Swapping side chains on a nanobody against glucosamine 6-phosphate synthetase

The target is an archaeal glucosamine 6-phosphate synthetase, possibly just one domain of it: MKTLAITNTIGSTITRETDDGLFVKAGPEIGVAATKTFVSQVTTLVLFATHLAQTRETISPEVAADILANLQQLPSAVQTVLDKESRLKRLAAEYADSDAFFFIGRGSATPVALESALKLKEISYAHAEGFAAGELKHGPLALVTSETPVIAFLTAFSSQQDTRNSVKEVEARGAPVIGMVTEDNDALFCTHQIEIPALGRLEPLVANVATQLFAYHVADALGRPIDKPRNLAKSVTVE

The starting nanobody, numbered sequentially like the target, is: EVQLVESGGGLVQAGGSLRLSCVASGIIIDGHRMAWYRQPPGNERDWVATIKDSRPIYADSVKGRFTVSRDNAKNTLYLQMNSLEPEDTATYYCWDRTRNIWGQGTLVTVSS

Predicted starting complex, target first:
Amino acid sequence: MKTLAITNTIGSTITRETDDGLFVKAGPEIGVAATKTFVSQVTTLVLFATHLAQTRETISPEVAADILANLQQLPSAVQTVLDKESRLKRLAAEYADSDAFFFIGRGSATPVALESALKLKEISYAHAEGFAAGELKHGPLALVTSETPVIAFLTAFSSQQDTRNSVKEVEARGAPVIGMVTEDNDALFCTHQIEIPALGRLEPLVANVATQLFAYHVADALGRPIDKPRNLAKSVTVE
Amino acid sequence: EVQLVESGGGLVQAGGSLRLSCVASGIIIDGHRMAWYRQPPGNERDWVATIKDSRPIYADSVKGRFTVSRDNAKNTLYLQMNSLEPEDTATYYCWDRTRNIWGQGTLVTVSS
């Protein structure tokens, strides 16, 4: 997508600062490189999307300012989630051999739920599917059991009530629920929770760091070749 | 009546060993995903180990010291606990995860 190459000087400045100061405590060296690349790519895409929305007059200057302020906090928010690696590793080992994994989210969290499921499938070869929270009733709910953990994006900016209702439904079917929750009591029925720093519209993207660590540790617990996932070209850019 | 009954708990000195059993009745556990959990006094229930068929997975805190196994002919799940530490003091629960059925637990106390 060539639009990433159009990003302005502001994006380059923020990216440079995050590349210089961000360190990862997570597992293999791939985690370190992927985190720096993730922060840089998210920063570039958010700046581009914000610029486009301002040009099209679909957001206010106040909304744009909030997004930019949150973007400056992104490296710190990512580091906060990376510091939870021991918790994520334990949860991943606990559920590693499950029959299937479901990821649910609403609004802006839906694409992140889909991406998280694809990453887990890609590196662990587990059955993993992502859904919009309201779509569970269209068939997938029948597959939910105690053998199918559900990862729920309970970030504050999305429509939380639909996601909470879906969590109640899957919990009633005996599924373990791992909630990616922004602070203060969004995890009413979660079996486990991972706290995501408050970051407004960017919260699902920060939660994606947690689900990538989870997927990595599921693959590790299953003995998968983490450095070179099957059916993938080399994923590390040599520069 | 479907139930899981744990046994083999008790008082043991640090460094000692115990073998827990979980006998299933009213169901056949062959092919099921079975697990051991433990709840230390005043704390949340913690995962210990899972086994499906003959492939076990262990929590880091017990890896190398505990062994989960099953005897399908006896419809029984086992947990062999070696090199016990005071931190292993807990009520141990058997879980048939496939059927979502829990046992009532057996208390293990490890004294220093």

All structures and outcomes here are computed predictions, and none has been tested in the lab.

The first mutant combines R97→K and T98→N in the nanobody's CDR3, and predicted affinity falls sharply. The original arginine lies against target Y95, S146 and E147 and hydrogen-bonds to target S98 and S146, while the threonine bonds to target E147. Lysine keeps the charge but lacks arginine's flat, hydrogen-bonding head, which may matter here. The mutant cannot be placed reliably, however, and neither swap can be singled out.

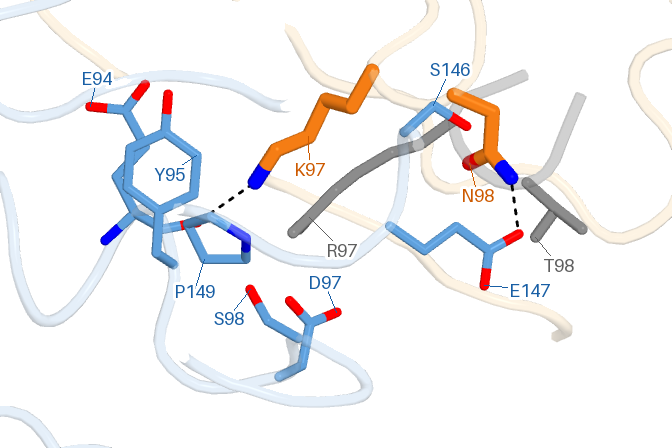
R97→K and T98→N near target Y95, S98, S146 and E147, with old side chains gray, new ones orange and target residues blue. Throughout, dashed lines are the polar contacts of just the one model drawn; only those that persist from model to model count as bonds in the text.

Pairing T50→S in CDR2 with N100→R in CDR3 is predicted to improve binding. The asparagine only rested against target S146, whereas the long, positive arginine reaches target E171, forming a salt bridge and a backbone hydrogen bond, and lies against G174. That new foothold is the likelier cause, since nanobody position 50 goes from grazing the target to no lasting contact. Both swaps carry forward into the best design so far.

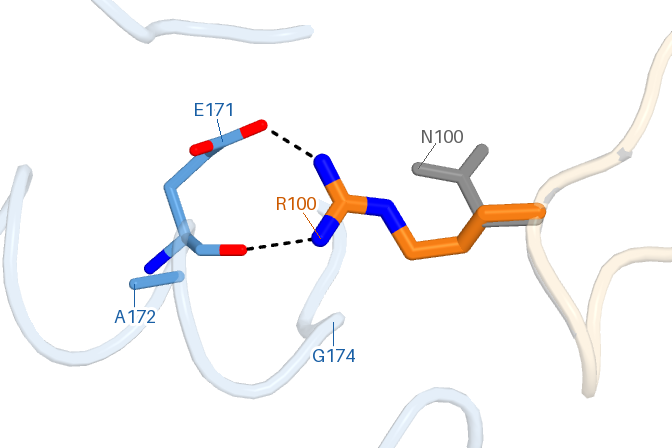
N100→R near target E171, A172 and G174, with the old binder laid onto the new pose.

With R33→W in CDR1, I57→R in CDR2 and R100→S, predicted affinity falls. Tryptophan covers target Y95, D97, S98 and E147 but cannot make the old arginine's salt bridges to D97 and E147, and serine is too short to reach target E171. The nanobody's new R57 bridges to target D97, apparently without making up for those losses.

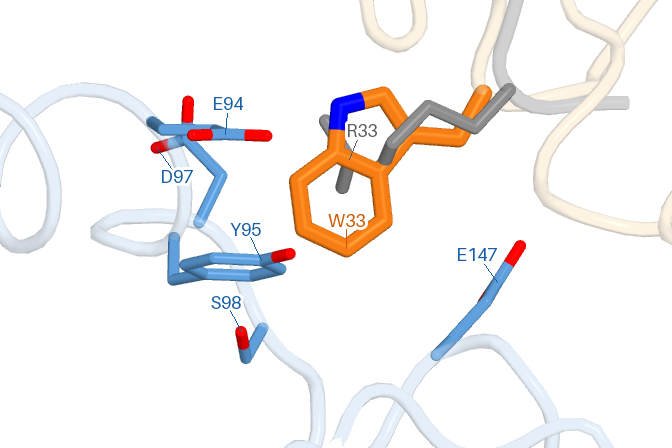
R33→W beside target Y95, D97, S98 and E147.

R33→N, R97→K and R100→H together are predicted to impair binding severely. Each removes a nanobody arginine that held a salt bridge, and between them they engaged target D97, E147 and E171. No dependable bound structure emerges, plausibly because this acidic surface loses so much of its positive partner charge at once.

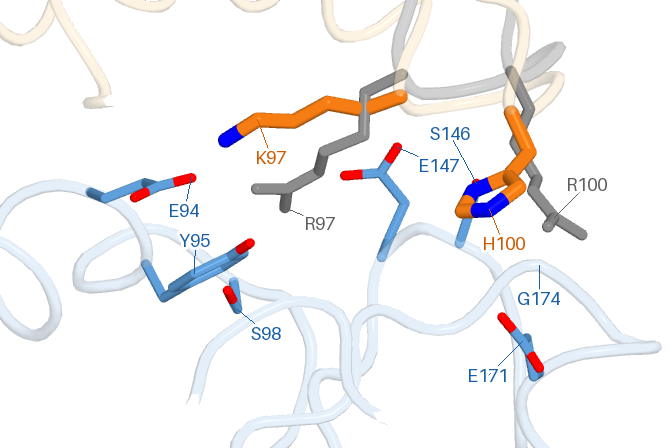
R97→K and R100→H near target S146, E147, E171 and G174.

Predicted affinity drops steeply for R33→Y with the CDR2 swaps R55→K and I57→V. The nanobody's R33 and R55 both paired with target D97, and its I57 leaned on target E94. The mutant's position is too uncertain to read contacts from, but the uncharged tyrosine is a reasonable suspect, as the other swaps are chemically mild.

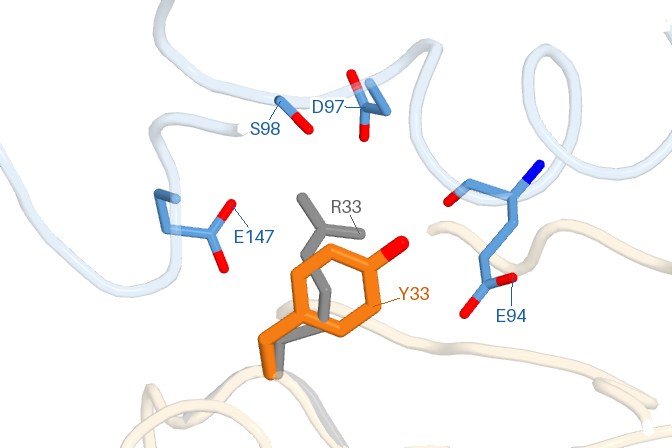
R33→Y near target D97 and E147, with the variant laid onto the earlier design's pose.

Combining R33→Q, R97→S and T98→N is predicted to impair binding badly, leaving no trustworthy pose. Glutamine and serine can donate hydrogen bonds, but they cannot replace the salt bridges both arginines made to target E147. The nanobody's T98 only brushed target S146, so there was little direct contact to lose there.

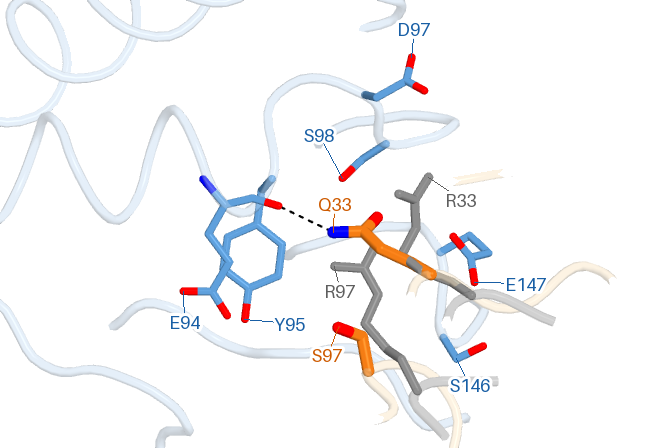
R97→S and R33→Q near target D97, S146 and E147.

The mutant carrying S50→H and T98→S has lower predicted affinity. Histidine fills space the serine left empty, lying against and hydrogen-bonding to target E94 and D97, and the nanobody's new S98 bonds to target S146 and E147. Meanwhile, nanobody R55 loses its salt bridge to target D97 and nanobody K52 trades packing on target E147 for a bridge to D99. With so much gained, the contacts do not clearly explain the decline.

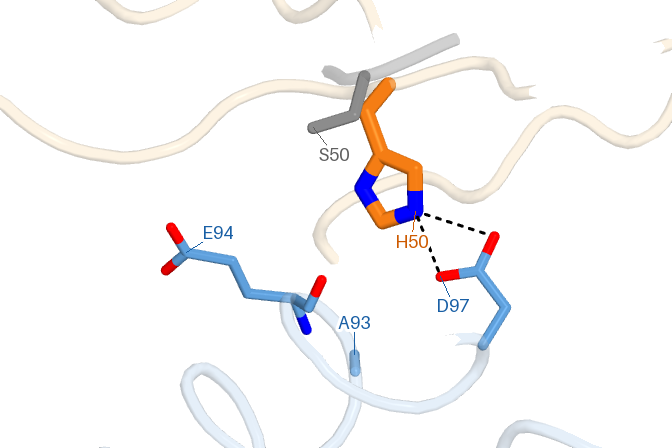
S50→H beside target A93, E94 and D97.

S50→H returns alongside H32→D in CDR1 and I57→V, and predicted affinity rises. The histidine again rests on target E94 and bonds to D97. The smaller valine only skims target A93 and D97, perhaps leaving room for the ring, and nanobody position 32 makes no lasting contact either way. Nanobody K52 gains a bond to the backbone of target D97 and a salt bridge to D99. Histidine's value may therefore depend on its neighbors. All three swaps join the best design so far.

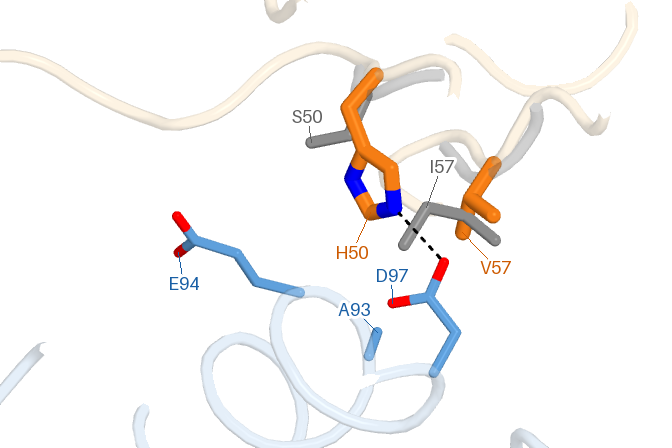
S50→H and I57→V beside target A93, E94 and D97.

S54→D in CDR2, with T98→S and R100→N, is predicted to impair binding. Nanobody position 54 stays off the target, and position 98 still just brushes target S146. The clear change is at position 100, where the short, neutral asparagine gives up arginine's hold on target E171 and G174, probably the main cost.

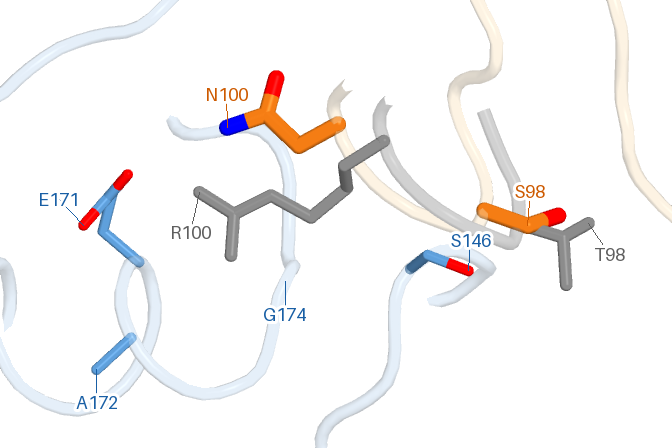
R100→N and T98→S near target S146, E171 and G174.

With R33→P and the CDR2 swap K52→R, predicted affinity plunges and no reliable complex forms. The nanobody's R33 bridged target D97 and E147, and its K52 bridged D99 and E147. Arginine preserves the lysine's charge, whereas proline removes a charge and constrains the backbone, making it the likelier culprit.

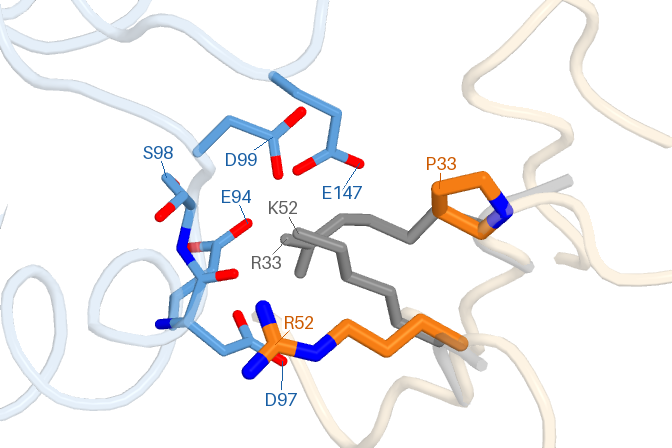
K52→R and R33→P near target D97, D99 and E147, with the variant laid onto the earlier design's pose.

K52→R with V57→R and T98→P leaves predicted affinity about the same. The nanobody's R52 keeps the salt bridges to target D99 and E147, suggesting that either positive residue can serve. Its R57 reaches target D97 and the backbone of A221, its H50 no longer rests on target E94, and proline grazes target S146 as threonine did. These swaps are not kept.

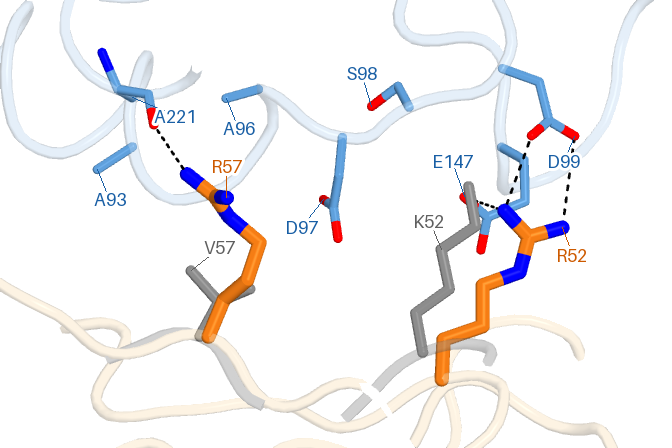
K52→R and V57→R near target D97, D99, E147 and A221.

G31→N in CDR1, together with R97→N and T98→S, is predicted to improve binding. By this point the nanobody's R97 only lay against target Y95 and S146. The compact asparagine, whose amide can both donate and accept, instead hydrogen-bonds to target S146, including its backbone, and to E147. This close polar fit probably helps, as nanobody position 31 stays off the target and position 98 still only brushes it. The trio becomes part of the best design so far.

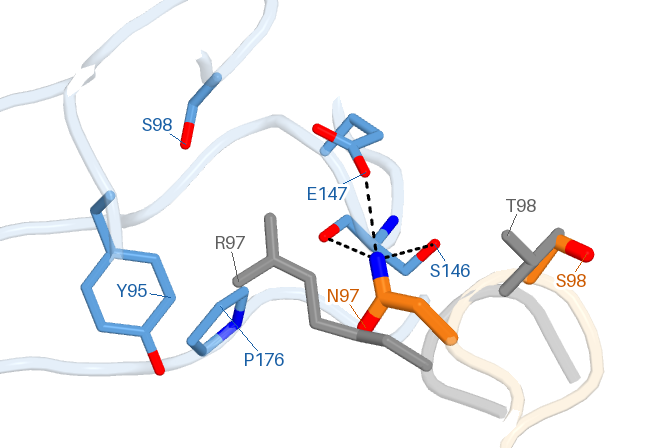
R97→N and T98→S near target Y95, S146 and E147.

Predicted affinity falls a long way with R33→N, S98→G and R100→N, and the bound pose is uncertain. The nanobody's R33 engaged target E94, D97 and E147, and its R100 bonded to the backbone of target E171 and A172. Asparagine has neither the reach nor the charge of those side chains, and glycine may also loosen CDR3.

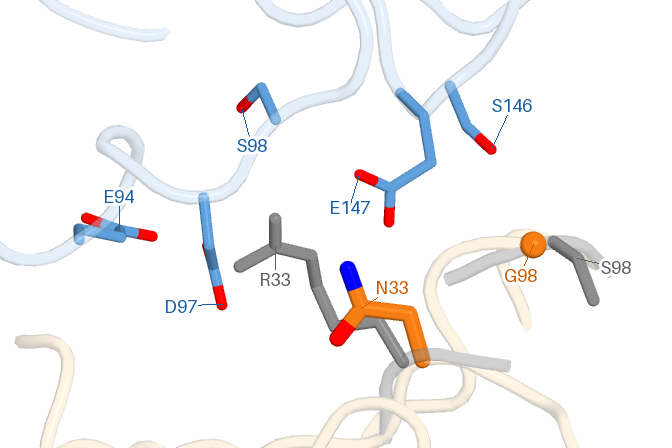
R33→N and S98→G near target D97, S146 and E147, with the variant laid onto the earlier design's pose.

R33→L, V57→L and S98→G are likewise predicted to impair binding heavily, with no convincing placement on the target. The nanobody's V57 and S98 made only glancing contact, while leucine at position 33 would put a greasy group where arginine paired with target D97 and E147. That mismatch could explain the loss even with nanobody R100 retained, though the glycine may contribute.

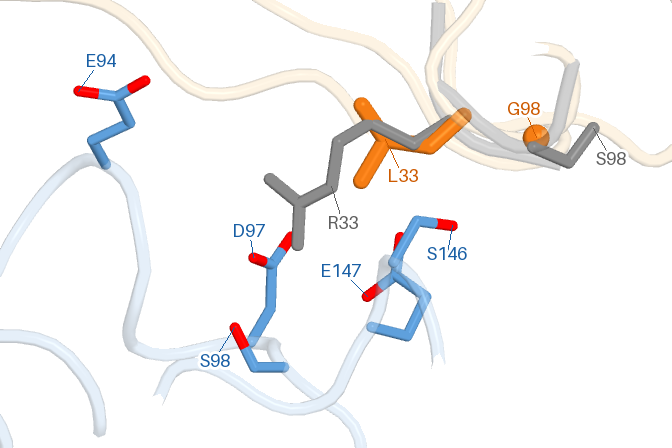
R33→L and S98→G near target D97, S146 and E147, with the variant laid onto the earlier design's pose.

For D32→H, V57→K and R100→N, predicted affinity goes down. The histidine stays clear of the target and the lysine only grazes target D97. Asparagine again loses the arginine's contacts, here with target E171, A172 and G174, and nanobody N97 sheds part of its bonding to target S146. This hints that R100 also steadies the rest of CDR3.

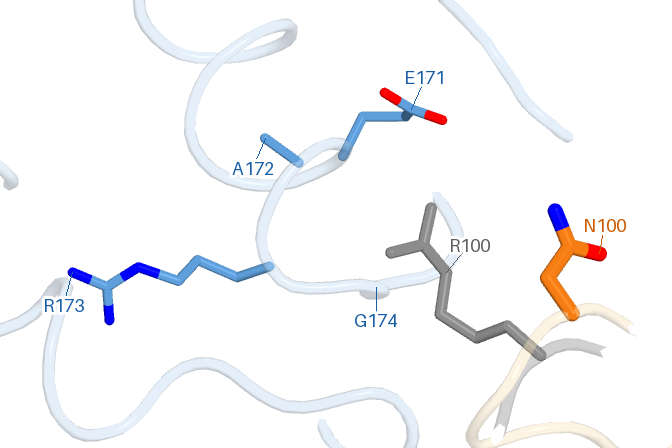
R100→N near target E171, A172 and G174.

K52→R with N97→R is predicted to impair binding. The nanobody's R52 makes the same contacts as the lysine. Its R97 lies against target Y95 and S146, bridges to E147 and still bonds to the S146 backbone, but lacks asparagine's other bonds to that serine. Nanobody R33 also loses its bond to the backbone of target E94. At position 97, fit seems to count for more than added charge.

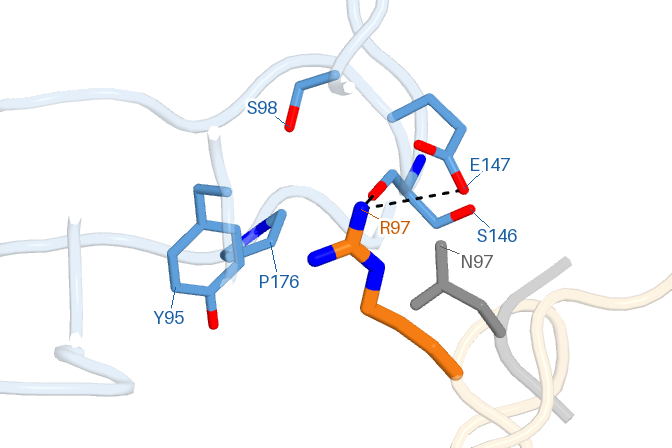
N97→R near target Y95, S146 and E147.

The best design overall carries G31→N, H32→D, T50→H, I57→V, R97→N, T98→S and N100→R relative to the start. Its interface is modelled with confidence and its predicted affinity is far higher: EVQLVESGGGLVQAGGSLRLSCVASGIIIDNDRMAWYRQPPGNERDWVAHIKDSRPVYADSVKGRFTVSRDNAKNTLYLQMNSLEPEDTATYYCWDNSRRIWGQGTLVTVSS

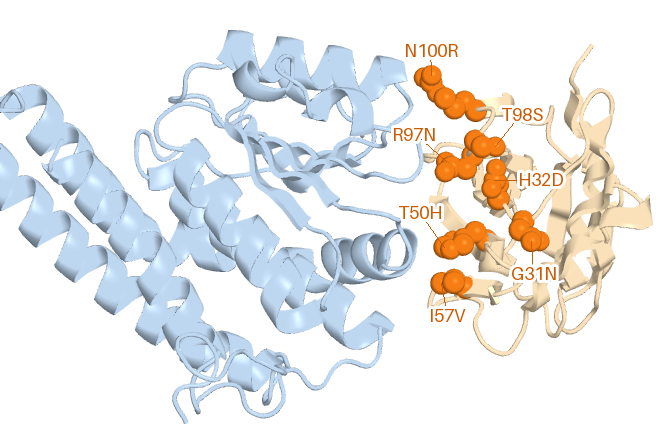
The whole final complex, with the target pale blue, the binder pale orange and side chains that differ from the start as orange spheres.

Against this target, the predictions favor positive side chains facing the acidic loop residues D97, D99 and E147. On the nanobody, that means arginine at 33 and lysine at 52, where arginine makes similar contacts without a demonstrated gain. They also favor a long arginine at 100 to reach the backbone of target E171 and A172, and a compact asparagine at 97 to hydrogen-bond with target S146 and E147. Histidine at nanobody position 50 suits target E94 and D97, at least with valine at 57. The unchanged framework holds the target helix, with Y37 bonding to target E94, W47 lying on A93 and E94, and D60 pairing with K89.

The predictions argue against replacing nanobody R33 or R100: every mutant that did so fared worse, though always with other swaps present. Lysine or serine at nanobody position 97, and asparagine or glycine at 98, appear only in mutants with large predicted losses. Extra contacts or positive charges do not reliably help, and what seems to count is a side chain whose length and chemistry match the target groups within its reach.